# Designing a nanobody against an S4 domain protein

The target was an RNA-binding S4 domain-containing protein from the Parcubacteria group.

Target sequence: MDNVIFPMRINKYLAQKFNSTRRSVDEFIKKKQVFINNKLAVLGDKVQATDVVEFRYRGKLPPPSSKYRS

Starting nanobody, numbered sequentially like the target: QVQLVESGGGLVQAGDSLRLSCAASGRTDYIAAVAWFRQAPGKEREFVAAIITSFGFTYYADSVRGRFTISKDNAKNTVNLRMNSLKSEDTAIYYCAAPFIGRVQGITLAEYYDYWGQGTQVTVSS

In silico complex, binder last:
């Protein structure tokens, strides 16, 4: 297990996860496509280990799904 | 409402290259990510690679990093997996999958994915 220290800046978290740069991640945050715990992420936000981070295509949620719990 | 169909599998020799395609149809405008999984006989499905469709960010299992490349062809609405330097251990049925919700922390977990293709066989002989 890697030693990861939270809270962590969202751009660092995603850049490490996807082997990308913090600058590239910031561009997608600016495009309003990144959410933390159902709230739109902004530049400079931090994430905790237990936070849910989502990418939403064009900022949209899919229609409601009965399979969410499975 | 989303259908995924894999193609491009076959029998190849070790060291060969092969390209798999995942074609998506139906309500594809909400698909946030596409992943490839594989399942060898007698083993559990394992994660191979994923792409975040709107960003083009990619993530690879360590066993394939540097050899496999996942990409999206927006014109054909397909996600491709180019497999170079194939080894006998790459022999498996390859599945493409898409989640209903594009959550980052679950991208490598099969249970996170809601839509699955029927699979395409890749066999690598020595």
């Amino acid at each position: 297990m890697d030693n990861v220290i939270f809270p962590m800046r969202i751009n660092k978290y995603l850049a490490q996860k996807f082997n990308s740069t913090r600058r590239s991640v910031d561009e997608f945050i600016k495009k309003k496509q990144v959410f933390i715990n159902n709230k739109l992420a902004v530049l400079g936000d931090k994430v905790q280990a237990t936070d849910v981070v989502e990418f939403r295509y064009r900022g949209k949620l899919p229609p409601p799904s009965s399979k969410y719990r499975s | 409402q989303v259908q995924l169909v894999e193609s491009g599998g076959g029998l190849v020799q070790a060291g060969d290259s092969l390209r798999l395609s995942c074609a998506a149809s139906g309500r594809t405008d909400y698909i946030a990510a596409v992943a490839w999984f594989r399942q060898a006989p007698g083993k559990e499905r394992e994660f191979v690679a994923a792409i975040i469709t709107s960003f083009g960010f990619t993530y690879y299992a360590d066993s394939v990093r540097g050899r496999f490349t996942i990409s999206k062809d927006n014109a054909k609405n397909t996600v491709n997996l180019r497999m170079n330097s194939l080894k006998s251990e790459d022999t498996a049925i390859y599945y493409c999958a898409a989640p209903f919700i594009g959550r980052v922390q679950g991208i490598t977990l099969a249970e996170y994915y809601d839509y699955w293709g029927q699979g395409t066989q890749v066999t690598v002989s020595s």

All structures and binding outcomes here are predictions from modelled interfaces, not measurements.

## CDR1, CDR2 and the base of CDR3

The first variant made the swap I31V in the binder's CDR1. The starting design, which served as the reference, had no reliable pose, so I31 had no assignable contacts. The modelled interface was essentially unchanged by this small trim. The pose remained uncertain, and the swap was dropped.

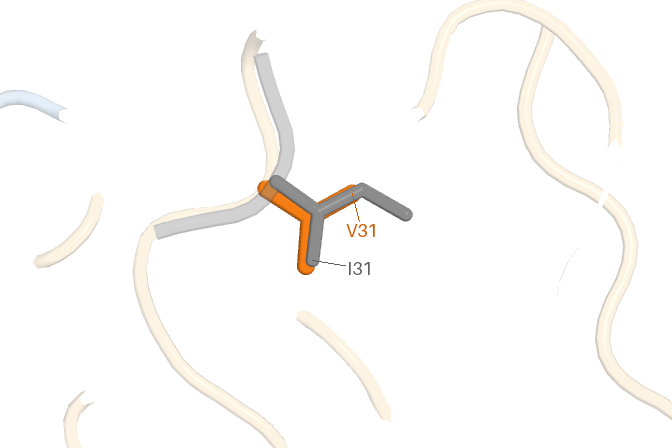
I31V is shown with no target residue near enough to draw; close-ups have the old side chain gray, the new orange and target residues blue. Here and below, any dashes link polar atoms that lie close in one sampled model; some don't hold up in repeat predictions, and the text doesn't count them.

In CDR2, F55R replaced an aromatic ring, whose partners were likewise unknown, with a charged side chain. It was computed to be unfavorable and was discarded. With neither version reliably placed, contacts could not explain why.

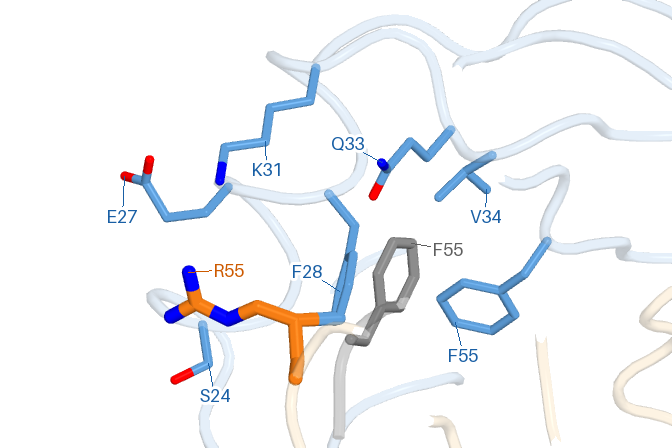
F55R is shown with target residues including E27, F28 and K31.

R27Y made the opposite kind of change in CDR1, at another residue with no defined partners. The modelled interface improved, and this variant became the reference. A credible pose emerged, with the binder's Y27 against the target's S66. The tyrosine may have helped through that contact or by shaping the loop.

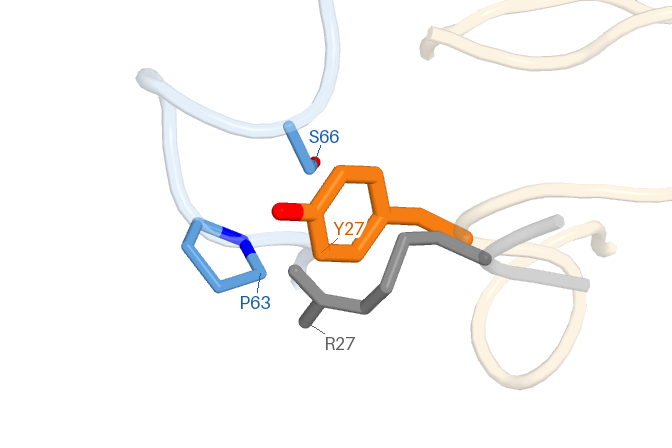
R27Y is shown with target P63 and S66.

Y30D, S54D and G102E together put an acid in each CDR. The binder's Y30 had rested on target L61, P62 and P63, while its S54 hydrogen-bonded to target Q33 and touched Y57. Binder G102 had made a backbone hydrogen bond with target F55. The combination was predicted to diminish binding and was rejected. The pose became unreliable, perhaps because carboxylates are costly to bury, though no single swap could be blamed.

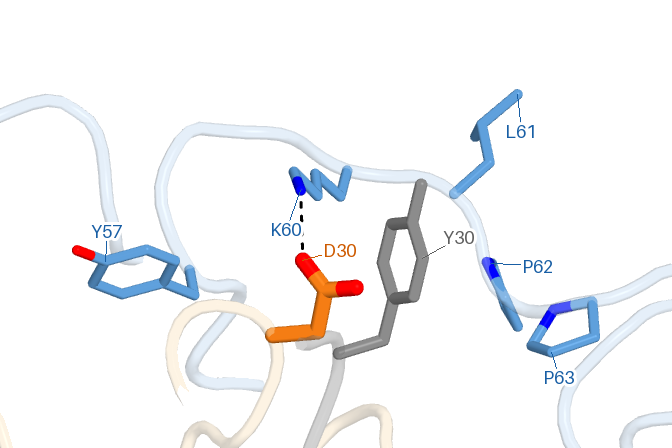
Y30D is shown with target Y57, K60, L61, P62 and P63.

I52R changed a CDR2 residue that lay against the target's F18 and F55. The modelled interface deteriorated sharply, so isoleucine stayed. No dependable pose remained, probably because these phenylalanines offered a buried charge little compensation for losing water.

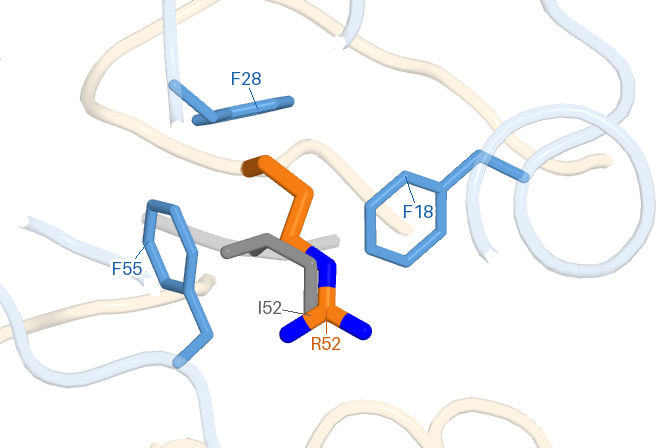
I52R is shown with target F18, F28 and F55.

S54R altered the CDR2 serine that bonded to target Q33 beside Y57. This swap was computed to be unfavorable and was set aside. The pose was again uncertain. Arginine, like the earlier aspartate, may have been a poor substitute for a small, neutral hydroxyl.

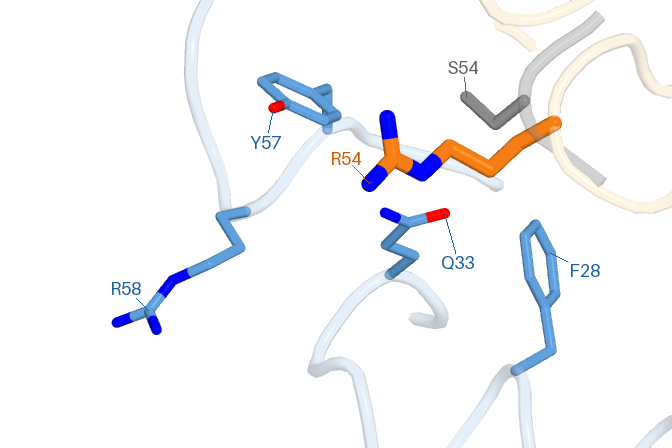
S54R is shown with target F28, Q33, Y57 and R58.

## CDR3 and the target's strand

G102L added a side chain in CDR3 where glycine had offered only its backbone bond to target F55. It was predicted to boost binding and gave a new reference. Leucine kept the bond and also leaned on target F55, plausibly adding nonpolar burial. Binder I101 gained contact with target R56, while binder Q1, Y27 and F100 left target Y68, S66 and P64, respectively.

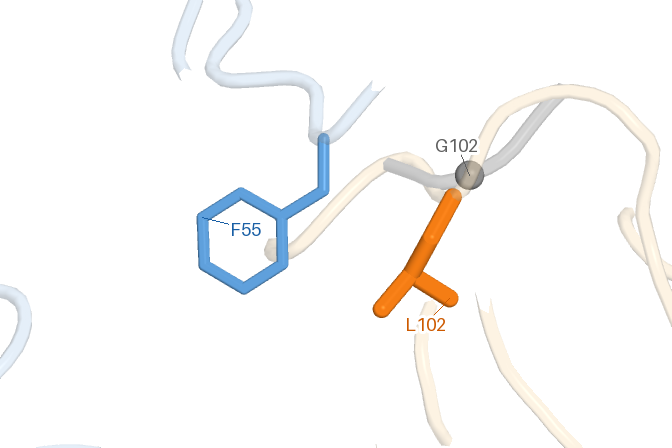
G102L is shown with target F55.

Another variant combined F55T, I101F and L102I. The binder's F55 had lain on the target's helical E27, F28 and K31, and its I101 on target E54, R56 and P62. Binder L102 had both bonded to and touched target F55. The result was computed to be strongly unfavorable, and none of the swaps was kept.

Binder T55 touched target F28 and F55 but missed E27 and K31, while F101 retained its predecessor's partners. Binder I102 kept only the backbone bond. Target F55 also gained binder F57 as a neighbor and lost A32. Reduced coverage of the helix and strand was a possible cause, but the swaps' contributions could not be separated.

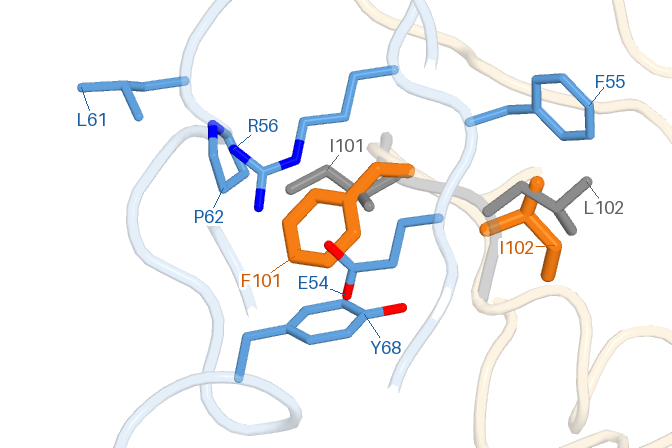
I101F and L102I are shown with target residues including E54, F55, R56 and P62.

R103H changed the CDR3 residue resting on target V52. The modelled interface improved, and the histidine joined the reference. It still touched V52, and binder V104 now also met target E54. A compact, mostly neutral ring may have let the loop settle closer to the strand.

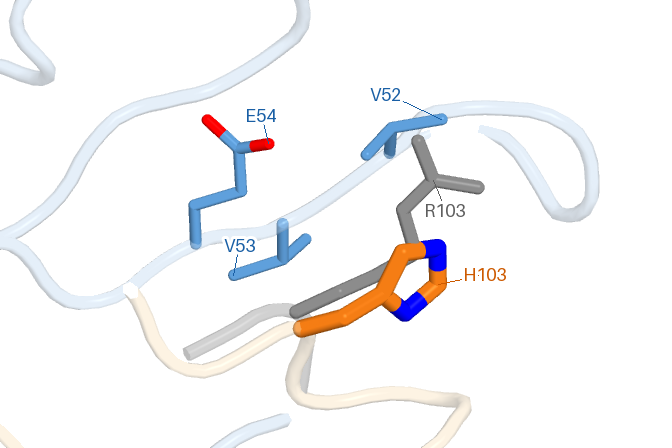
R103H is shown with target V52, V53 and E54.

## The flanks of CDR3 and the target's prolines

P99V, F100V and Y113W were made together in CDR3. Of the old residues, only F100 had a steady partner, target P63. The trio was predicted to boost binding, and all were carried forward. Binder V100 sat on target P62, while V99 and W113 made no lasting contact. Binder Y30 left target K60, and I101 left P62. These contacts did not explain the gain; a change in loop conformation was one possibility.

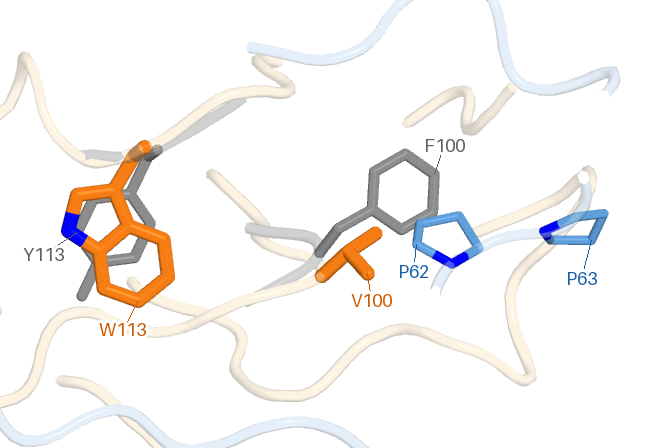
F100V and Y113W are shown with target P62 and P63.

D29I removed a charge from a CDR1 position that only grazed target Y57. Predicted binding held steady, and the reference stood. Isoleucine was just as peripheral, which probably explained the indifference.

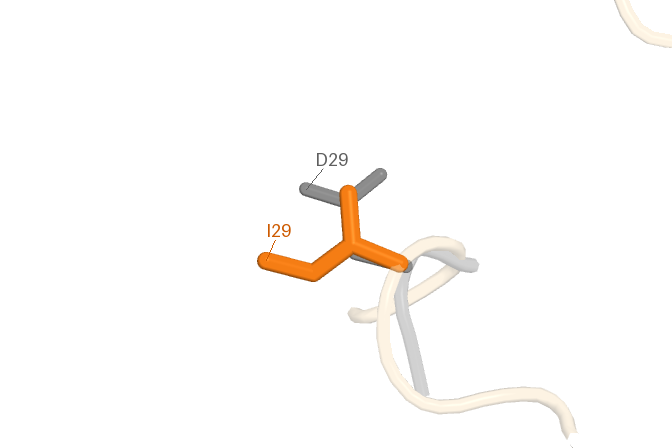
D29I is shown with no target residue near enough to draw.

V100F restored the original ring where the binder's valine touched target P62. The computed effect was neutral, so valine remained. Phenylalanine reached target P62 and P63, and binder Y27, Y30 and I101 picked up target P63, L61 and P62, respectively, although binder V104 lost target E54. Added contacts thus brought no net gain, and F100V was unlikely to have driven the earlier trio's improvement.

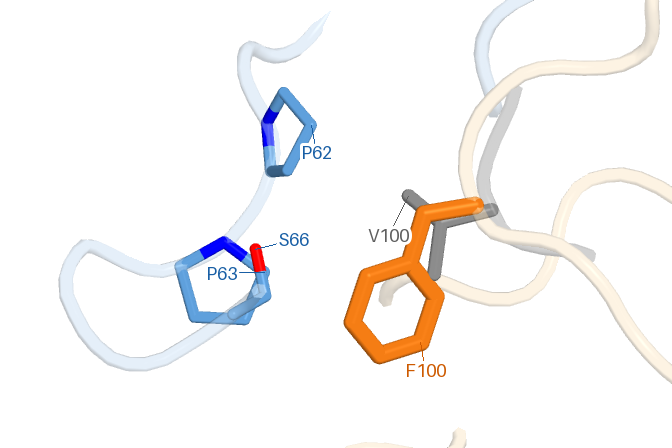
V100F is shown with target P62, P63 and S66.

I107L rearranged the branching of a CDR3 side chain lying on target F18. The modelled interface neither improved nor deteriorated, and the swap was not adopted. Leucine covered the same ring, suggesting that either aliphatic shape sufficed.

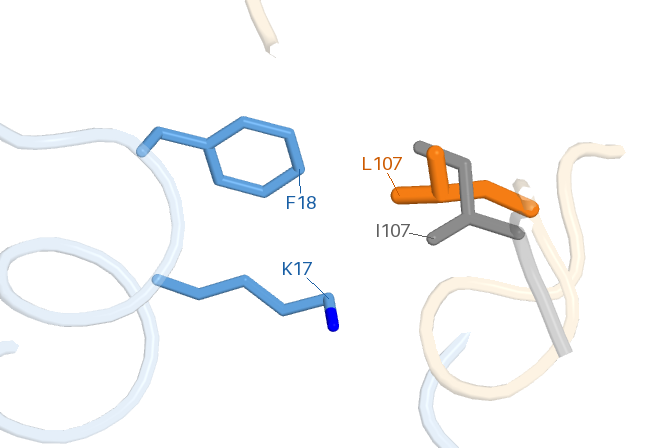
I107L is shown with target K17 and F18.

V100H put a polar ring in place of the binder valine on target P62. Predicted binding barely moved, leaving the reference in place. Histidine only brushed target F55, R56 and Y57. Binder Q105 gained target V52, and binder Y30 lost target P63. With valine, phenylalanine and histidine all comparable, position 100 appeared permissive.

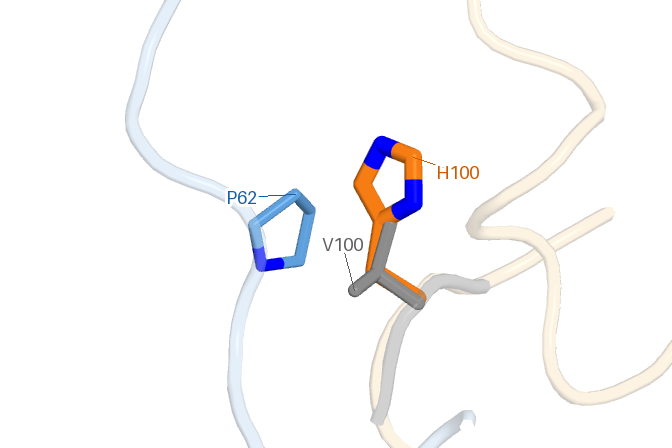
V100H is shown with target P62.

## Around the target's phenylalanines

I52L changed the CDR2 residue that by then nestled among target F18, F28 and F55. The swap was computed to be about neutral and was not retained. Leucine kept those partners, and binder V104 also reached target L14. Set beside the arginine result, this suggested that nonpolar character mattered more here than branching.

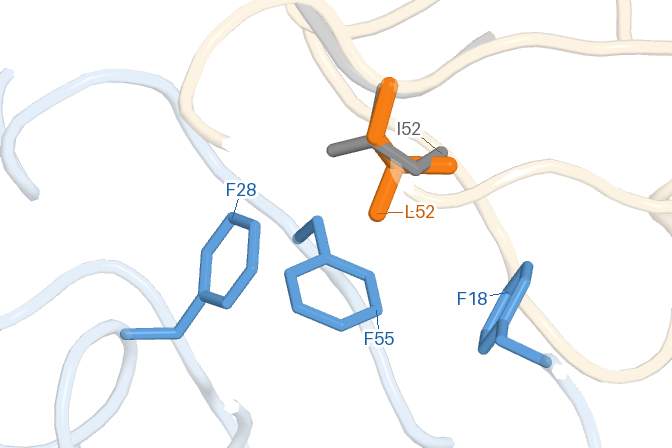
I52L is shown with target F18, F28 and F55.

L102I was then made alone, at the CDR3 leucine whose backbone and side chain both engaged target F55. The modelled interface deteriorated, so leucine stayed. Isoleucine preserved both interactions, and binder V104 gained target L14, so contacts did not account for the loss. Branching next to the backbone may have fitted less comfortably. This swap had probably also contributed to the decline of the earlier variant containing it.

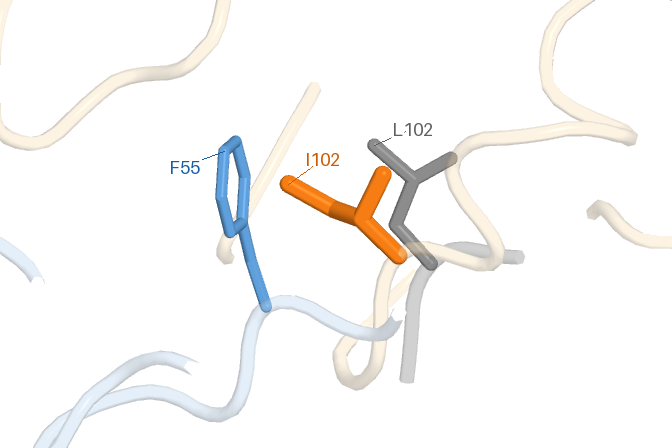
L102I is shown with target F55.

L102H placed an imidazole at that same position against target F55. It was predicted to diminish binding greatly and was rejected. No trustworthy pose survived. Histidine's rigid, polar ring probably could not reproduce leucine's fit and may have disrupted the backbone pairing that even glycine allowed.

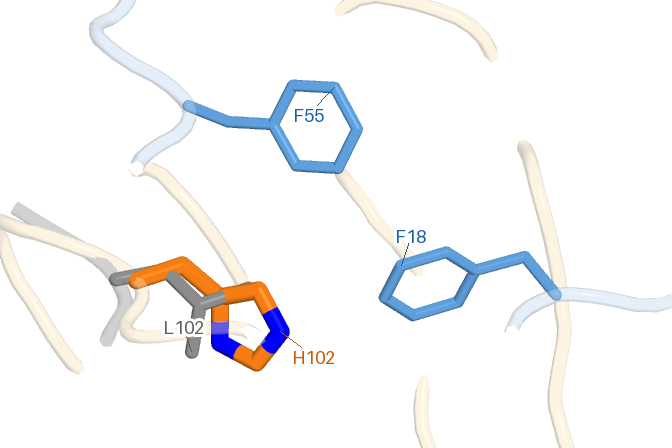
L102H is shown with target F18 and F55.

## What the target wants from a binder

The best design carried R27Y, P99V, F100V, G102L, R103H and Y113W. Its predicted binding was far better than the start's, although confidence in the modelled interface was only moderate.

Final sequence: QVQLVESGGGLVQAGDSLRLSCAASGYTDYIAAVAWFRQAPGKEREFVAAIITSFGFTYYADSVRGRFTISKDNAKNTVNLRMNSLKSEDTAIYYCAAVVILHVQGITLAEYWDYWGQGTQVTVSS

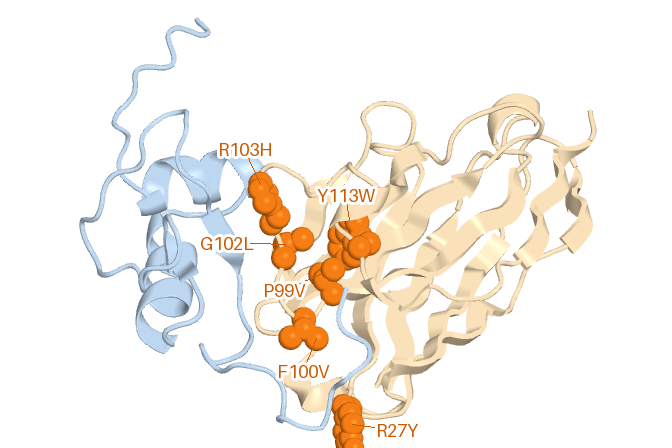
The final complex has the target pale blue, the binder pale orange and side chains that differ from the start as orange spheres.

The predictions favored a nonpolar cover for the target's F18, F28 and F55. Isoleucine or leucine served at binder positions 52 and 107. The binder's aromatic F55, F57 and Y59 lay across the target's helices, though F57 and Y59 were never varied. A small hydroxyl at binder position 54 suited target Q33.

Along the target's strand, the models favored backbone pairing from binder L102 to target F55 and from binder V104 to target V53, with binder Q105 bonding to the backbone of target D51 and V53. Leucine was the best residue tried at binder position 102, and histidine was preferred to arginine at 103. Tyrosine was favored at 27 despite losing its direct contact, and V99 with W113 was supported only within a combination. Binder Y30 covered the target's prolines, while positions 29 and 100 were tolerant.

In the binder, the predictions argued against arginine at 52, 54 or 55, isoleucine or histidine at 102, and acids placed together at 30, 54 and 102.